Side-chain swaps in a nanobody against a phage head-tail connector protein

The target, a gp6-like head-tail connector protein from Macrococcus (possibly one domain of it): MELEKVKTWLKIDGPDFDDEILDLISEAQSELLLSGVPNVEETDPAYPLYRKALKYIITRDFESRGMEDVEDKTLTSLVLKLKASVGS

The starting nanobody: QVQLVESGGGSVQAGGSLRLSCAASGSISSISPRGWYRQAPGKQRELVAAINIFDMTLYADFVKGRFTISRDNAKNTVYLQMNSLKPEDTAVYYCKASTPRRSRSGPRIYYWGQGTQVTVSS

The site is largely helical. Target L22, I25 and L33 offer hydrophobic surface among acidic D19, D23 and E27, and the N-terminal residues M1 to E4 also take part. All structures and outcomes here are model predictions, untested by experiment.

Numbering is sequential along each chain, rather than by an antibody scheme. Swapped residues belong to the binder, and the residues they touch belong to the target. Each variant is compared with the parent, the best design so far.

1. Problem: In CDR2, N52 grazes target I25 and S26, while F54 rests on Q29 and L33. What does N52→F/F54→Y do? Solution: The predicted effect is positive, and this becomes the parent. F52 packs against target L22, I25 and S26, and Y54 against L33 and N39. The new ring probably covers hydrophobic surface that asparagine left open, though neither swap is tested alone.

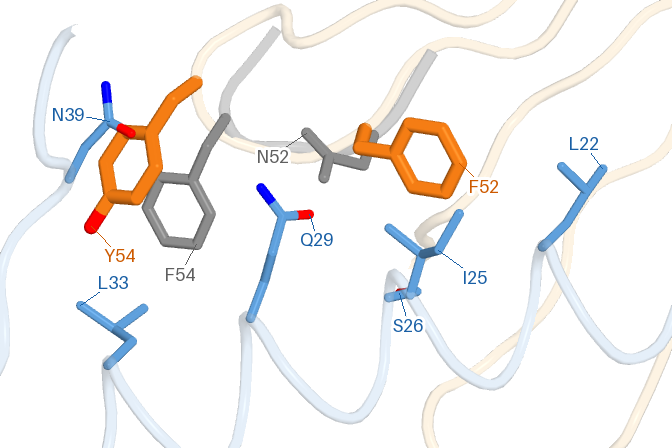
N52→F/F54→Y near target L22, I25 and L33, with old side chains gray, new ones orange and target residues blue. In every panel, a dashed line is a polar contact in that particular model; some don't hold up in repeat predictions, and the text doesn't count them.

2. Problem: Y54 touches target L33 and N39, and L58 touches E2, L3 and I25. In CDR3, R104 pairs with target D61, and S105 brushes M67 and E68. How does Y54→F/L58→D/R104→K/S105→A fare? Solution: It is far inferior by the score, with no reliable pose. Aspartate at 58 is a plausible cause, bringing charge into hydrophobic packing beside acidic E2.

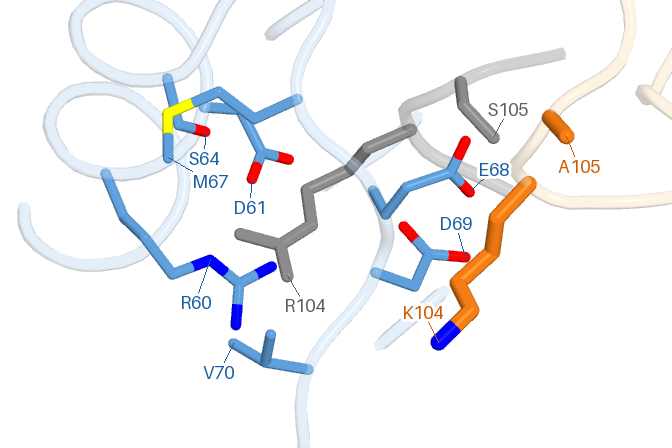
R104→K/S105→A near target D61, M67 and E68.

3. Problem: CDR2's I53 lies against target Q29, and Y54 against L33 and N39. What follows from I53→E/Y54→L? Solution: The predicted effect is strongly negative, and the binder is not placed with confidence. Glutamate may be unwelcome on this already acidic target.

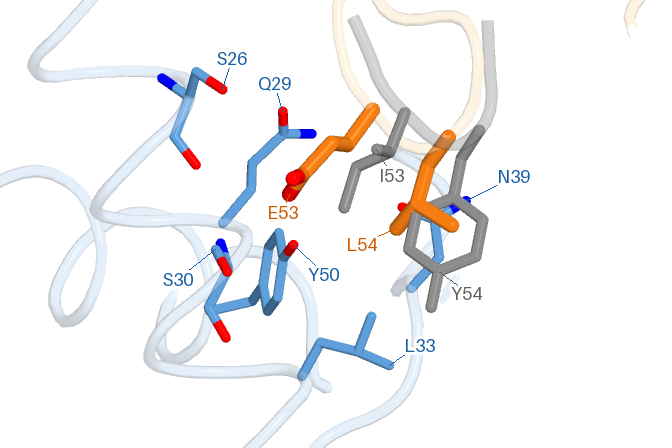
I53→E/Y54→L near target Q29, L33 and N39.

4. Problem: D55 in CDR2 has no lasting contact, while R108 in CDR3 forms salt bridges to target D23 and E27. Does D55→G/R108→P help or hurt? Solution: The modelled interaction gets stronger, and both swaps are kept. P108 still packs on D23, G55 makes no steady contact, and binder Y110 gains packing on D19. Contacts alone do not explain a gain despite lost salt bridges; glycine and proline may suit the loop shapes.

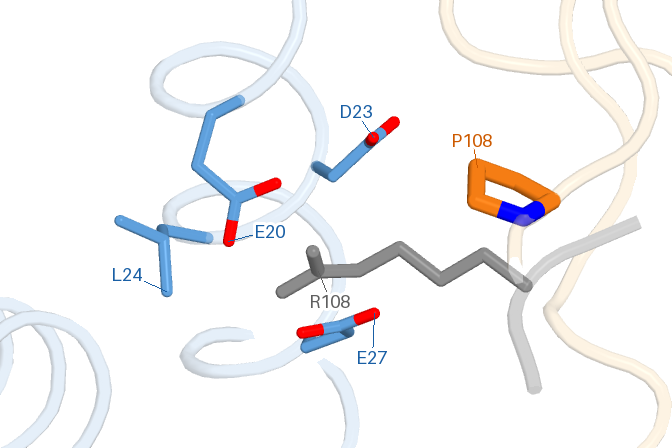
R108→P near target D23 and E27.

5. Problem: F52 covers target L22, I25 and S26, and L58 touches M1 to L3 and I25. Y59 makes backbone hydrogen bonds with M1 and L3, and CDR3's Y110 hydrogen-bonds to D23. What about F52→W/L58→Q/Y59→A/Y110→F? Solution: The modelled interaction gets much weaker, leaving no dependable pose. Extra bulk at 52, polarity at 58 and the missing hydroxyl at 110 could each contribute.

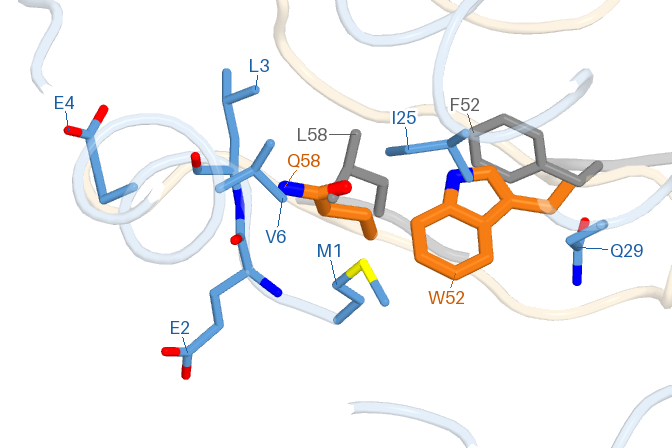
F52→W/L58→Q near target M1, L3 and I25.

6. Problem: CDR1's S32 skims target S26, Y54 meets L33 and N39, R104 pairs with D69, and Y110 lies on D19 and D23. How does S32→D/Y54→F/R104→K/Y110→E compare? Solution: It is inferior by the score. D32 hydrogen-bonds to S26, F54 keeps its packing, and K104 pairs with target D61 and D69, though near positive R60. E110 sits close to D19 and D23, where repulsion probably outweighs the new bonds.

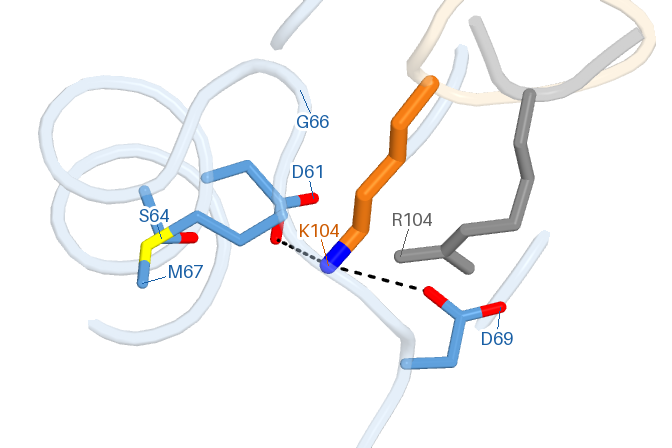
R104→K near target D61 and D69.

7. Problem: L58 nestles against target M1 to L3 and I25, and CDR3's K96 forms a salt bridge with D19. What does L58→K/K96→R do? Solution: The predicted effect is sharply negative, with no trustworthy pose. Arginine preserves the charge at 96, so suspicion falls more on lysine in leucine's hydrophobic seat.

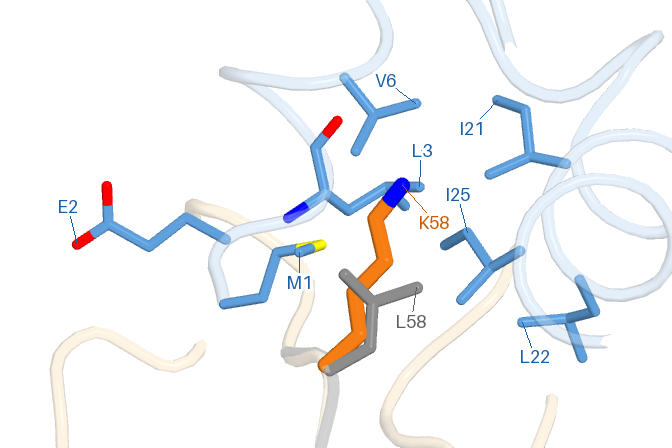
L58→K near target L3, L22 and I25.

8. Problem: CDR2's A50 touches target L22, and K96 pairs with D19. What happens with A50→V/K96→E? Solution: The modelled interaction becomes far weaker, and placement is uncertain. Glutamate would turn attraction to D19 into repulsion, and valine may crowd L22.

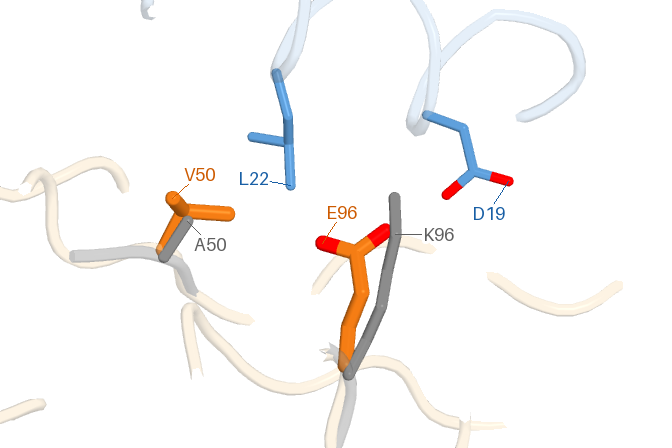
A50→V/K96→E near target D19 and L22.

9. Problem: In CDR1, S32 grazes target S26, and P33 rests on L22 and S26. Y54 touches L33 and N39, and R104 pairs with D69. How does S32→H/P33→T/Y54→L/R104→H fare? Solution: It is superior by the score and becomes the parent. H32 only grazes S26, T33 retains L22, L54 keeps both partners, and H104 has no steady contact. The contacts do not account for the gain, but the D69 salt bridge appears dispensable. Since L54 is tolerated here, I53→E is the likelier cause in variant 3.

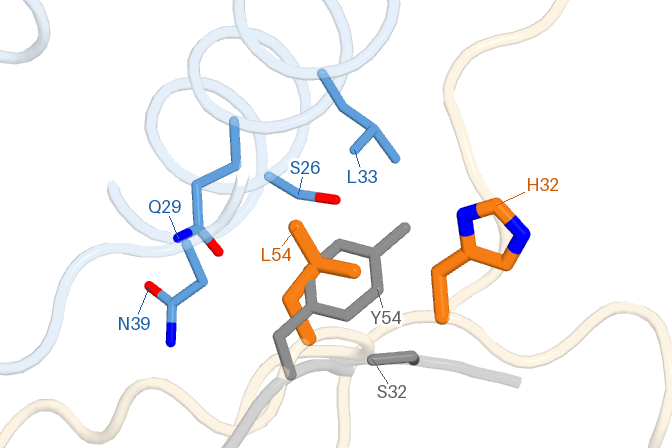
S32→H/Y54→L near target S26, L33 and N39.

10. Problem: T57 and Y59 bond backbone to backbone with the target's N-terminus, L58 packs there too, and Y110 hydrogen-bonds to D23. What results from T57→M/L58→I/Y59→P/Y110→H? Solution: The predicted effect is heavily negative, and no convincing pose emerges. Proline lacks a backbone NH and may break the pairing with M1 and L3, although the other swaps could share responsibility.

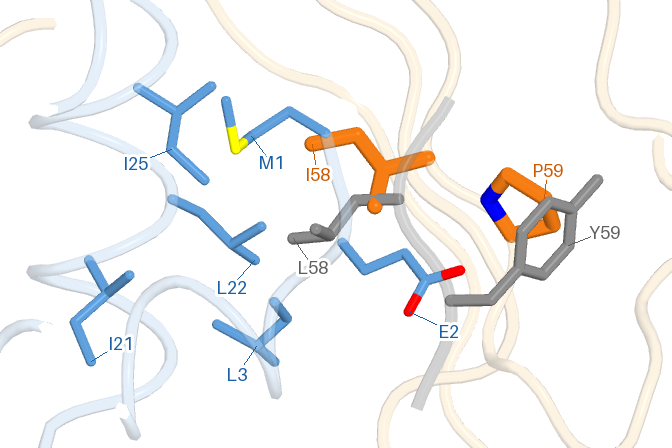
L58→I/Y59→P near target M1, L3 and I25.

11. Problem: F52 sits on target L22, I25 and S26, and CDR2's M56 on M1 and Q29. Does F52→L/M56→E help or hurt? Solution: The variant is much inferior by the score and lacks a reliable pose. Leucine may cover less of the helix, while glutamate replaces nonpolar packing with charge near target E2.

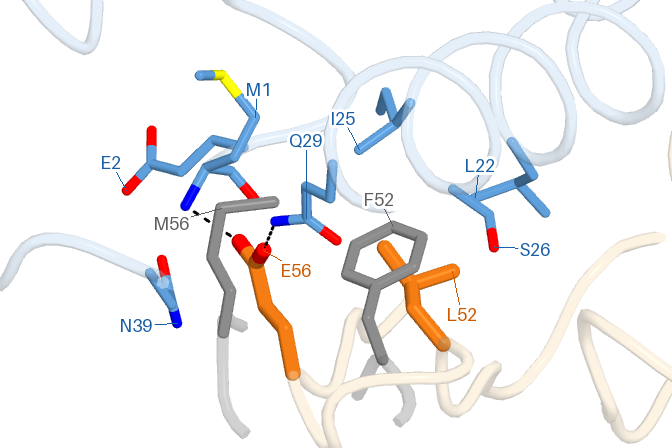
F52→L/M56→E near target M1, L22, I25 and Q29.

12. Problem: A50 contacts target L22, and L54 contacts L33 and N39. What does A50→L/L54→F do? Solution: The modelled interaction gets far weaker, and the pose is in doubt. Phenylalanine fits at 54 in the starting design, so crowding at 50 is the likelier explanation.

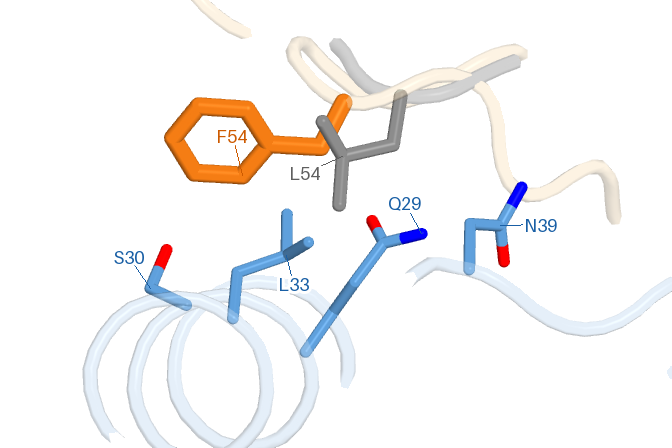
L54→F near target Q29, L33 and N39.

13. Problem: T33 rests on target L22, and CDR3's R101 forms a salt bridge with E27. How does T33→Q/R101→Y compare? Solution: The predicted effect is large and negative. Q33 keeps L22 and adds a hydrogen bond to D23, but Y101 holds no steady contact. Losing the charge pair with E27 probably costs more than that bond returns.

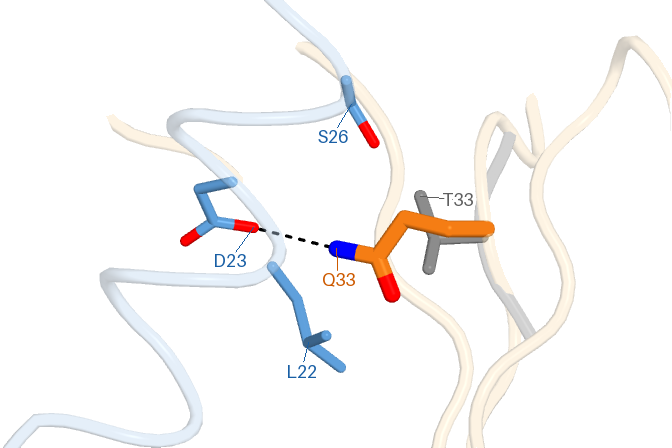
T33→Q near target L22, D23 and S26.

14. Problem: H32 brushes target S26, L54 touches L33 and N39, CDR3's S98 grazes D23, and Y110 lies on D19 and D23. What about H32→A/L54→F/S98→T/Y110→R? Solution: The modelled interaction gets weaker. R110 forms salt bridges with both aspartates, and the other three positions keep their contacts. However, binder R101 loses packing on E27, and binder D61 approaches like-charged target E2. These shifts may offset the new charge pairs.

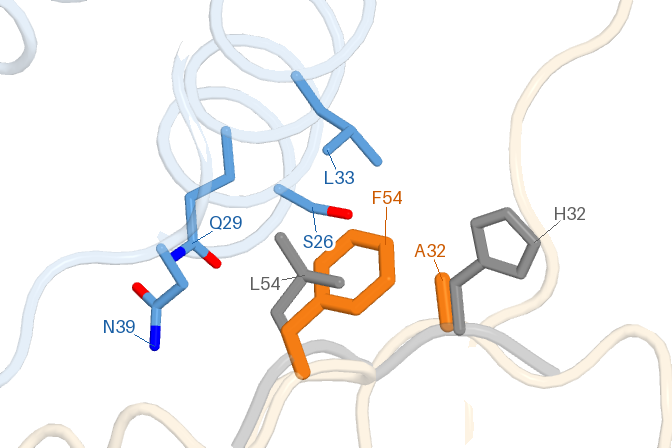
H32→A/L54→F near target S26, L33 and N39.

15. Problem: T33 packs against target L22, while CDR3's P100 has no persistent contact. What follows from T33→I/P100→K? Solution: The variant is inferior by the score, by a wide margin. Neither new residue makes steady contact. Binder R34 gains salt bridges to D19 and D23, but binder Y37, L58 and R101 lose packing on target L22, I25 and E27, respectively. Altered loop shapes may shift the whole fit.

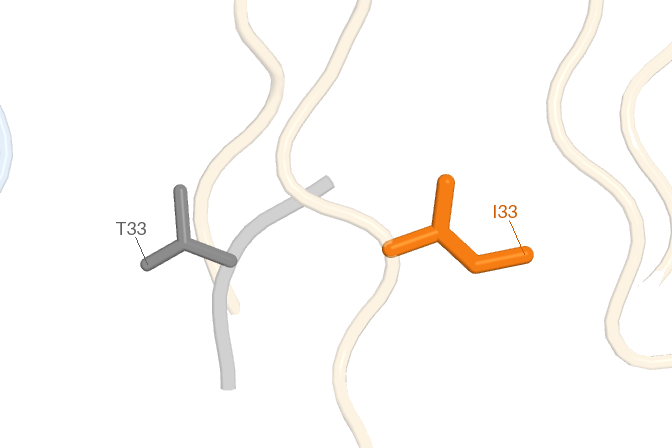
T33→I, with no target residue close enough to draw.

16. Problem: A50 and F52 share target L22, L58 touches the N-terminus and I25, and R101 pairs with E27. How does A50→W/F52→Y/L58→V/R101→H fare? Solution: The predicted effect is strongly negative, with no credible pose. Tryptophan may be too large at 50, and mostly neutral histidine is a poor partner for E27, but no single cause is isolated.

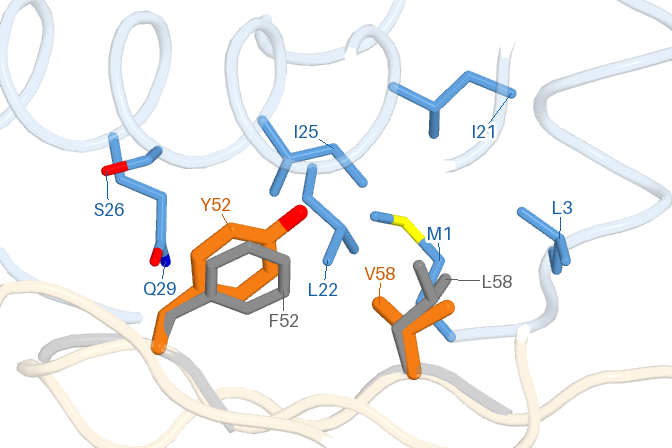
F52→Y/L58→V near target L3, L22 and I25.

The best design overall is variant 9, far superior to the start by the score and with a confidently predicted interface. Relative to the start, it carries S32→H/P33→T/N52→F/F54→L/D55→G/R104→H/R108→P.

Its sequence: QVQLVESGGGSVQAGGSLRLSCAASGSISSIHTRGWYRQAPGKQRELVAAIFILGMTLYADFVKGRFTISRDNAKNTVYLQMNSLKPEDTAVYYCKASTPRRSHSGPPIYYWGQGTQVTVSS

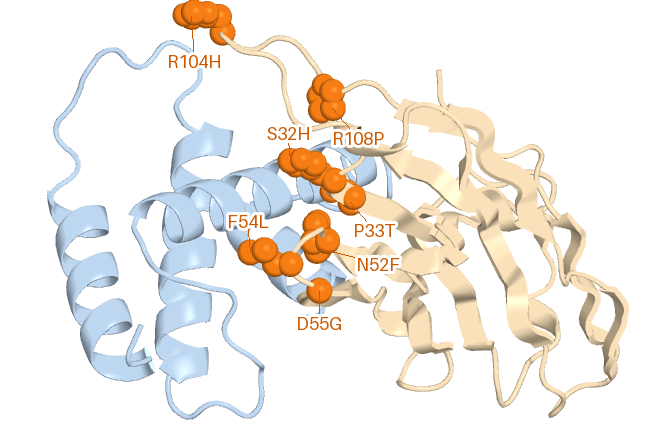
The final complex, with the target pale blue, the binder pale orange and side chains that differ from the start as orange spheres.

The predictions favor close hydrophobic cover of target L22 and I25, with phenylalanine at binder position 52, leucine at 58 and small alanine at 50, supported by T33 and framework Y37 and L47. Leucine or an aromatic ring at 54 can cover target L33. Binder M56 packs on the target's N-terminus, while T57 and Y59 pair with its backbone. The acidic residues are met by binder K96 at D19, R101 at E27 and Y110 at D23, whereas the arginines at 104 and 108 appear expendable.

Because every variant combines swaps, the cautions are inferences. The predictions disfavor bulk at binder position 50, charge or polarity at 58, proline at 59, loss of the arginine at 101, and acidic side chains at 53, 56, 96 or 110. Extra salt bridges do not guarantee a better predicted fit.